Target, the bacterial protein XisI: MDKLESYRCCIQTLLEKYAQSKFLNNEAENQLFFDPIRNHYQLMRVGWKDLERIYYTVLHFDIKDGKIWLQHNATDVDVGQELMEMGVAQEDIVLGLHPAYKRPYTGYGIA

Starting nanobody, numbered sequentially along its chain: QVQLVESGGGLVQPRGSLRLSCAASGFTSNIGLMSWYRQAPGKEREMVSTISRRGSLINYSDSVKGRFTISRDNAKNTVYLHMNSLKPEDTAVYYCNALSVYENPWGQGTQVTVSS

The predicted pose of the binder on its target:
Amino acid sequence: MDKLESYRCCIQTLLEKYAQSKFLNNEAENQLFFDPIRNHYQLMRVGWKDLERIYYTVLHFDIKDGKIWLQHNATDVDVGQELMEMGVAQEDIVLGLHPAYKRPYTGYGIA
Amino acid sequence: QVQLVESGGGLVQPRGSLRLSCAASGFTSNIGLMSWYRQAPGKEREMVSTISRRGSLINYSDSVKGRFTISRDNAKNTVYLHMNSLKPEDTAVYYCNALSVYENPWGQGTQVTVSS
Repeated sequence: MDKLESYRCCIQTLLEKYAQSKFLNNEAENQLFFDPIRNHYQLMRVGWKDLERIYYTVLHFDIKDGKIWLQHNATDVDVGQELMEMGVAQEDIVLGLHPAYKRPYTGYGIA
Repeated sequence: QVQLVESGGGLVQPRGSLRLSCAASGFTSNIGLMSWYRQAPGKEREMVSTISRRGSLINYSDSVKGRFTISRDNAKNTVYLHMNSLKPEDTAVYYCNALSVYENPWGQGTQVTVSS
């Protein structure tokens, strides 16, 4: 049937895991932004470390035309492999953080 | 033939507990994410909990966190939902879903009724 809902669950499950990370001194928090209508999914870190502003996107996924687009990844983890472990087809993962001409060399989908 | 079969539903008093099971069979590839959903009368179906194949990625809806626990036994291709501290608002048909590369079936559901 329609994989769209299952793919939404994969993304949300992955982002919830990364949102559980703890900061050493609790100066920052993880913020989840889920828009299942427009299929935008984001985890941000927001806060302060002394006088330094902590404000950045950790992970950003979109779903476009039945495929999961990784738009941003500030982690050192290959989150595409984690999605495949959850049953997402390799060709349904697009590394949107790379320009289109590089995507054929990633082993993931090319949109 | 790919199949998911839920069991363990029933009638229970508030603050009671139930254990749901969902047995998977007929899959041609490894089962990835397994999920529990529920649908109460007059409401949209909603996600309750999800678990990845290795159990390293688990999610719960806010309404069940701290009360429900998901687990799986890959040798039996079975996912469980341990429901504690049940409330009348947990009354629903509970559905199992499984995602693999080739199959994404739903179970037929098991009724959970928490009497007030």

All structures and binding outcomes here are computed predictions, and none comes from an experiment.

## Variant 1

How do the binder replacements S56D (CDR2), L99F and V101L (both CDR3) affect the starting design?

Result: Predicted affinity falls sharply, and no reliable pose emerges. Originally L99 sits against target S6, Y7 and G87, V101 meets target A89, and S56 has no steady partner. Larger CDR3 side chains may crowd this patch. The starting design remains the parent, meaning the best design so far.

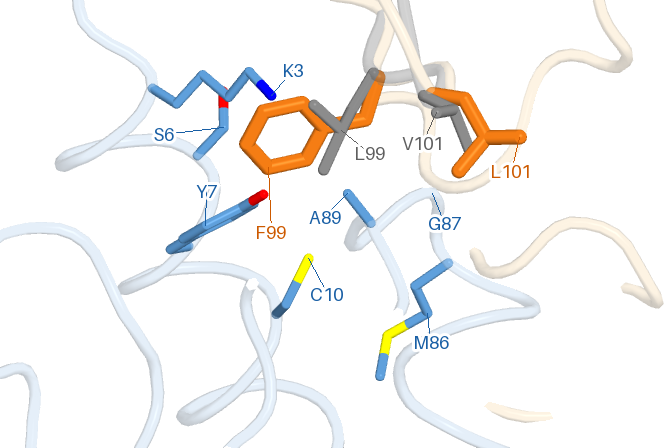
L99F and V101L on the parent's pose near target S6, Y7, G87 and A89, with old side chains gray, new ones orange and target residues blue. The close-ups each come from a single predicted structure, whose polar contacts are dashed; only those that persist from model to model count as bonds in the text.

## Variant 2

What follows from L33Y in CDR1, with N97V and L99T in CDR3?

Result: Predicted affinity is far lower, with no dependable pose. In the parent, L33 rests on target C9, C10 and M86, and N97 hydrogen-bonds to target S6. Valine's side chain cannot make that bond, tyrosine adds bulk and threonine shortens position 99. Any of these could contribute.

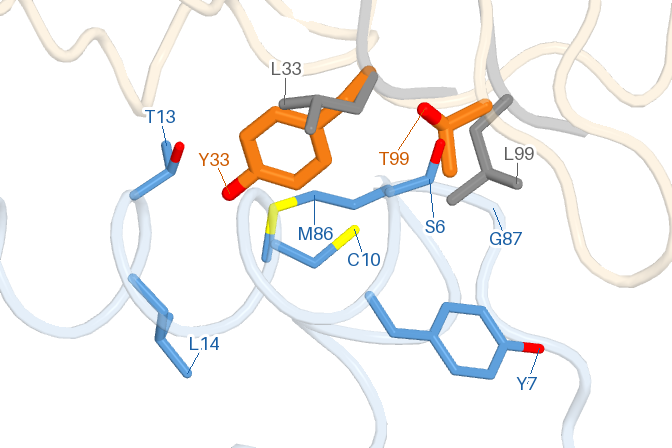
L33Y and L99T on the parent's pose, near target S6, C10 and M86.

## Variant 3

How does the parent respond to L33T, T50S (CDR2) and L99F?

Result: Predicted affinity drops steeply, and the binder cannot be placed with confidence. Threonine brings a hydroxyl to the nonpolar contact with target C10 and M86, while serine trims the residue that hydrogen-bonds to target T13. Their effects cannot be separated from that of L99F.

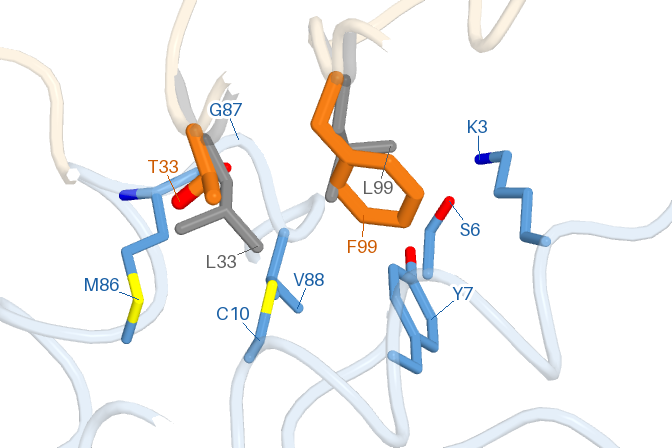
L99F and L33T on the parent's pose, near target Y7, C10 and M86.

## Variant 4

What happens with S56T, N97Y and L99I?

Result: Predicted affinity is again much lower, and the pose is uncertain. Tyrosine puts a large ring where a small amide bonds to target S6, and isoleucine moves the branch at 99 closer to the backbone. Either might disturb the fit against the target's first helix.

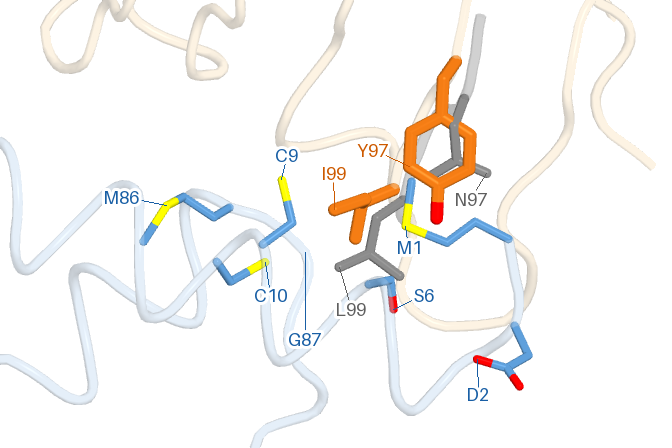
L99I and N97Y near target S6, C9, C10 and G87.

## Variant 5

What does L33V do alone?

Result: Predicted affinity falls a long way, leaving no reliable pose. Besides its side-chain contacts, L33 makes a backbone-to-backbone hydrogen bond with target M86. The shorter valine may supply too little packing to hold this parent in place. The starting design is still the parent.

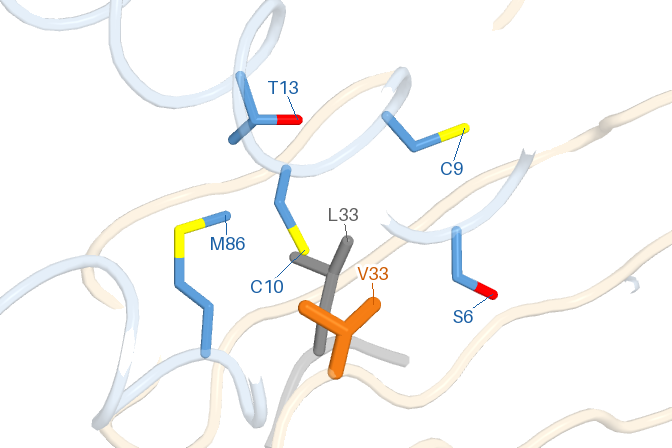
L33V near target C9, C10 and M86.

## Variant 6

What if L33V comes with L57M in CDR2 and Y102E in CDR3?

Result: Predicted affinity rises, and this variant becomes the parent. V33 keeps target C10, M86 and the backbone bond but gives up C9. Flexible M57 retains leucine's contacts with target K17 and M86 and also reaches L14. Position 102 has no steady partner before or after, and binder T50 loses its bond to target T13.

Since L33V fares badly alone, one or both companions must compensate, perhaps through methionine's added nonpolar contact or glutamate's charge.

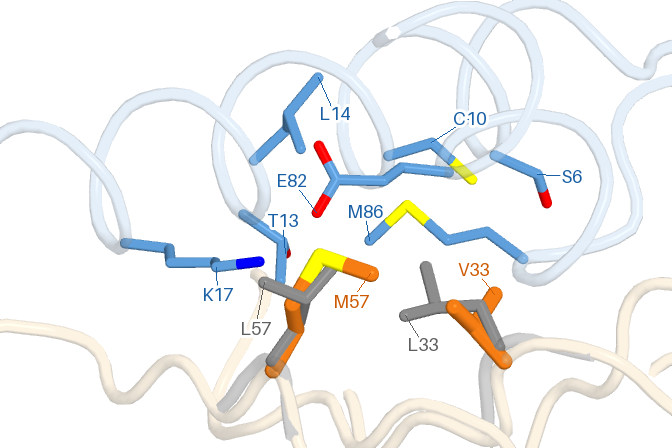
L57M and L33V near target C10, L14, K17 and M86.

## Variant 7

How does this parent fare with T50Y and N59S in CDR2, plus L99T?

Result: Predicted affinity is much lower, and no trustworthy pose is found. The parent's T50 lies against target C9, and its N59 against T13 and E16. A ring at 50 may be too large, or threonine at 99 may cover too little of the target.

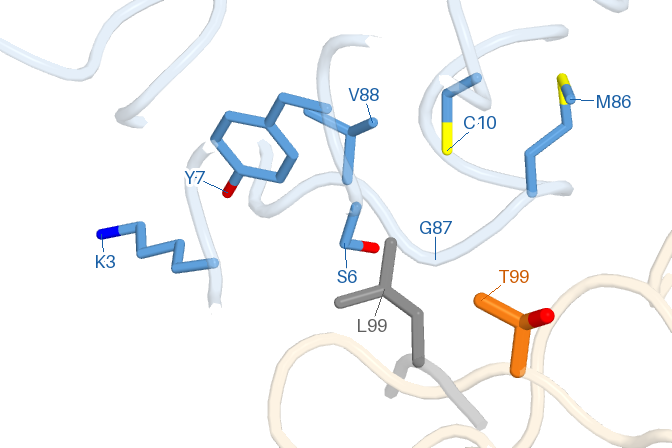
L99T near target S6, Y7 and G87.

## Variant 8

What is the effect of S56T, N59K and the CDR3 replacement S100N?

Result: Predicted affinity falls heavily, without a dependable pose. In the parent, S56 only grazes target K17, and S100 grazes K3 and G87. Lysine at 59 might seem a natural partner for target E16, so the old contacts do not readily explain the loss.

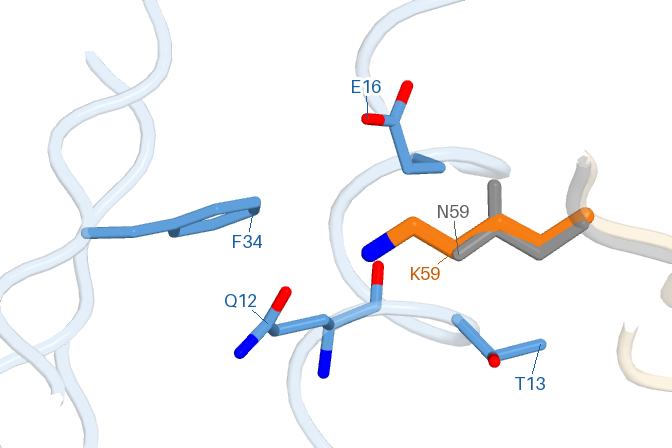
N59K on the parent's pose, near target T13 and E16.

## Variant 9

What do L99M, S100N and V101T do to CDR3's interaction?

Result: Predicted affinity is far lower, and the binder has no settled position. The parent's V101 touches target A89 and hydrogen-bonds through its backbone to K3. Threonine makes that site more polar, while methionine removes leucine's branch at 99. Either could loosen the loop, as could S100N.

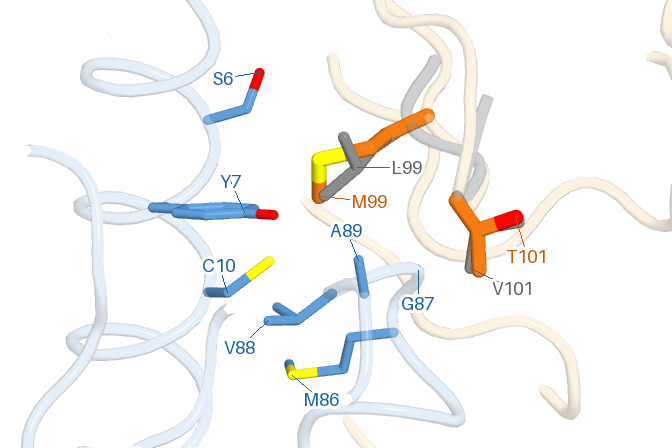
L99M and V101T on the parent's pose, near target Y7, G87 and A89.

## Variant 10

What changes with T50I alone?

Result: Predicted affinity is higher, so T50I is carried forward. Threonine touches target C9, whereas isoleucine spans C9 and T13. With the earlier hydrogen bond already gone, a larger nonpolar side chain probably suits this helix face better. Elsewhere, binder M47 gains contact with target C9, and binder L99 and N104 with target K3.

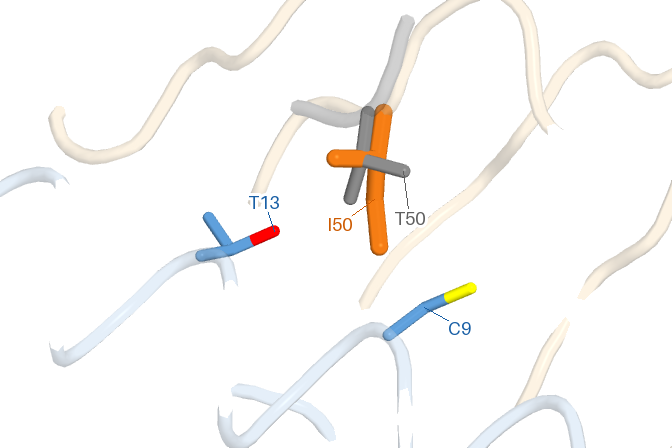
T50I beside target C9 and T13.

## Variant 11

How does E102Q compare with the new parent?

Result: Predicted affinity falls sharply, and the pose becomes unreliable. E102 only brushes target K3, and glutamine has nearly the same shape without the charge. This suggests that attraction to the lysine matters even without close packing.

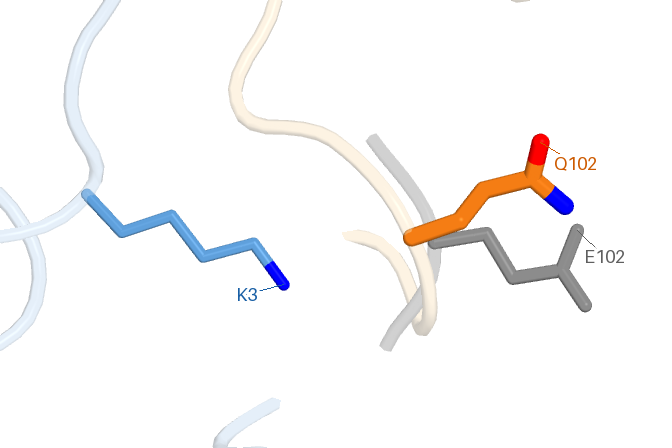
E102Q on the parent's pose, near target K3.

## Variant 12

And E102I?

Result: Predicted affinity is far lower here too. I102 has no steady target contact, and target K3 loses its packing with binder L99 and N104 and its bond to the V101 backbone. Binder N59 gains a hydrogen bond to target E16, evidently too little to compensate. Both replacements are consistent with negative charge helping to hold K3 against CDR3, and E102 stays.

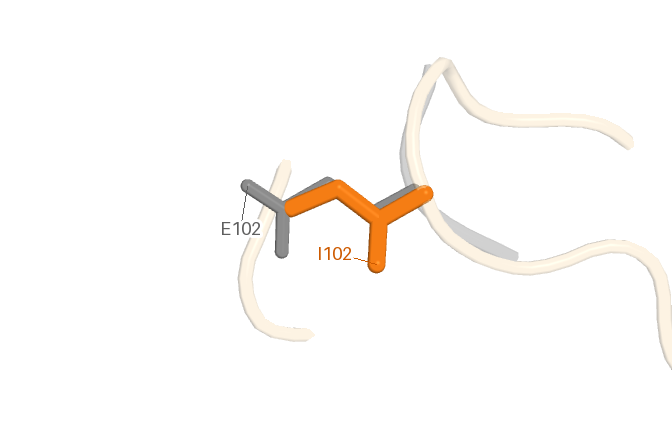
E102I, with no target residue close enough to be drawn.

## Variant 13

What does M57I do?

Result: Predicted affinity falls, and the parent keeps methionine. M57 reaches target L14, K17 and M86, but isoleucine retains only K17. A long, unbranched chain seems better able to reach the two nonpolar partners.

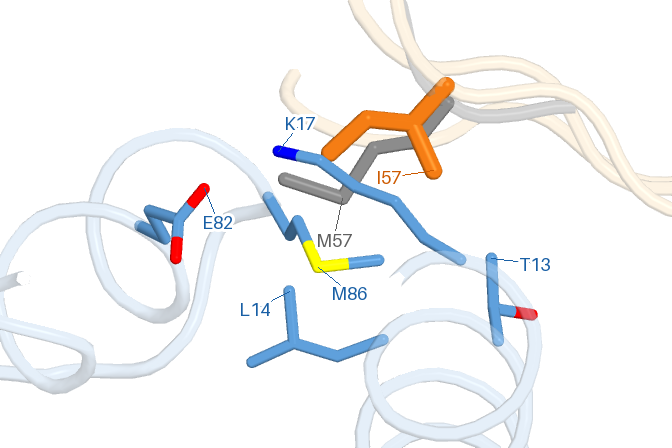
M57I near target L14, K17 and M86.

## Variant 14

What is the effect of L99F by itself?

Result: Predicted affinity drops steeply, with no credible pose. L99 now nestles among target K3, S6, Y7 and G87. Phenylalanine is also hydrophobic, so its bigger, flat ring is the likely problem. It may also have contributed in variants 1 and 3.

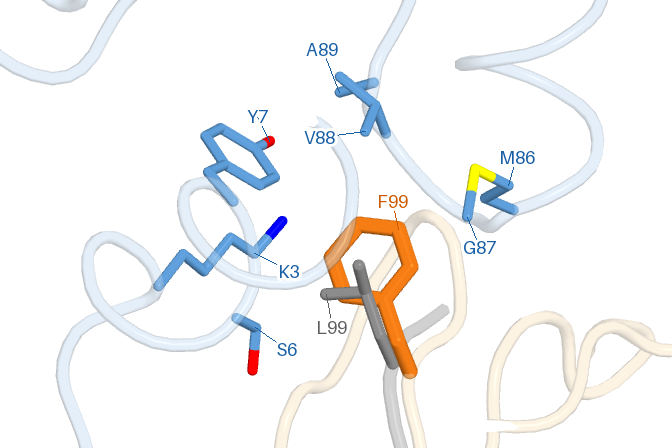
L99F on the parent's pose, near target K3, S6, Y7 and G87.

## Variant 15

How do L99Q, S100W and V101H fare together?

Result: Predicted affinity is much lower, and the placement is uncertain. Glutamine puts a polar group in leucine's site, tryptophan replaces a small serine beside target K3 and G87, and histidine enlarges the residue facing A89. Crowding and lost nonpolar packing are both plausible.

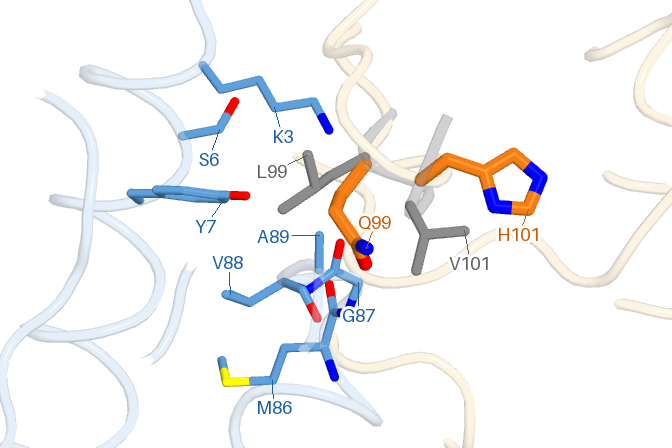
L99Q and V101H on the parent's pose, near target K3, Y7, G87 and A89.

## Variant 16

What happens with N59S alone?

Result: Predicted affinity is essentially unchanged, and the parent keeps N59. Serine preserves the contact with target T13 and adds a hydrogen bond to E16. That bond may merely replace bonds to water. The tolerance suggests that variant 7 suffered from its other replacements, although its parent differed.

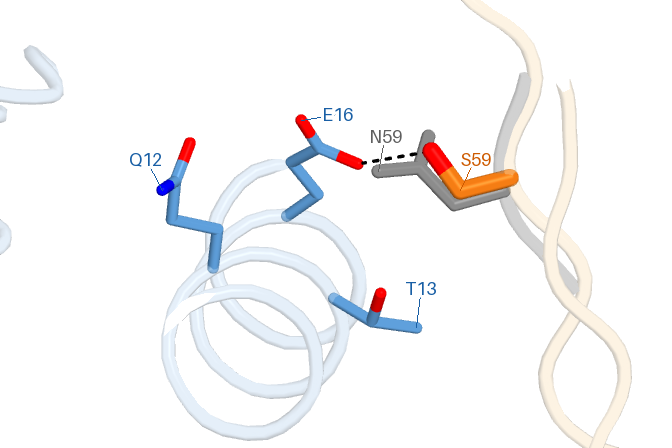
N59S near target T13 and E16.

## Variant 17

What comes of N30D in CDR1, I58Y in CDR2 and V101P in CDR3?

Result: Predicted affinity rises, and all three replacements pass into the parent. P101 keeps the backbone bond to target K3 and the contact with A89, and adds G87. Its ring may also steady the loop. Y58 lightly touches target T13, where isoleucine had no steady contact, and position 30 still has no partner. Proline is a plausible contributor, but its effect is not isolated.

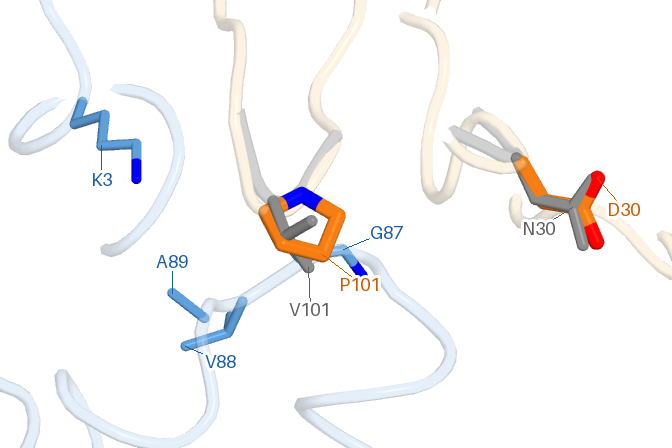
V101P and N30D, with target K3, G87 and A89.

## Variant 18

What follows from S56T with L99T and N104L in CDR3?

Result: Predicted affinity falls sharply, and no reliable pose remains. In the parent, the S56 backbone bonds to target K17, while N104 lies against target K3 and hydrogen-bonds to S6. Leucine cannot reproduce that side-chain bond, and threonine at 99 offers less nonpolar surface, so CDR3 may lose its hold.

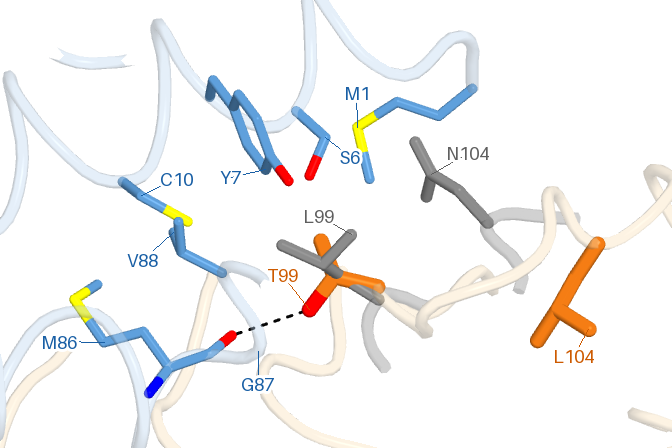
L99T and N104L near target S6, Y7 and G87.

## What the predictions favor

Variant 17 is the best design, with far higher predicted affinity than the start. It carries N30D, L33V, T50I, L57M, I58Y, V101P and Y102E.

Final sequence: QVQLVESGGGLVQPRGSLRLSCAASGFTSDIGVMSWYRQAPGKEREMVSIISRRGSMYNYSDSVKGRFTISRDNAKNTVYLHMNSLKPEDTAVYYCNALSPEENPWGQGTQVTVSS

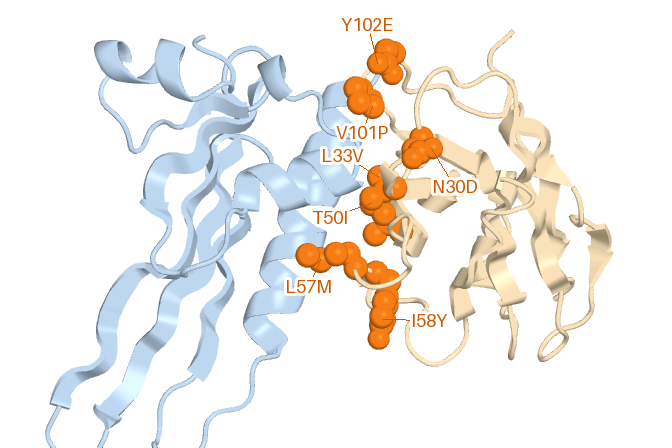
The final complex, with the target pale blue, the binder pale orange and side chains that differ from the start as orange spheres.

The predictions favor nonpolar side chains along the target's first helix: isoleucine at binder position 50 against C9 and T13, and methionine at 57 reaching L14 and K17. Binder V33 packs against target C10 and M86 and bonds to the M86 backbone, but valine is favored only alongside other replacements. The framework contributes too, with Y37 on target E5 and C9, M47 on C9, and R45 forming a salt bridge with E5.

In CDR3, the models favor leucine at 99 among target K3, S6, Y7 and G87, a compact residue such as proline at 101, and glutamate at 102 near target K3. Binder N97 and N104 both hydrogen-bond to target S6, although neither is replaced alone. Position 59 accepts asparagine or serine.

The clearest things to avoid are phenylalanine at 99, loss of the negative charge at 102 and isoleucine at 57. Every variant that alters L99 has much lower predicted affinity, though most carry other replacements as well.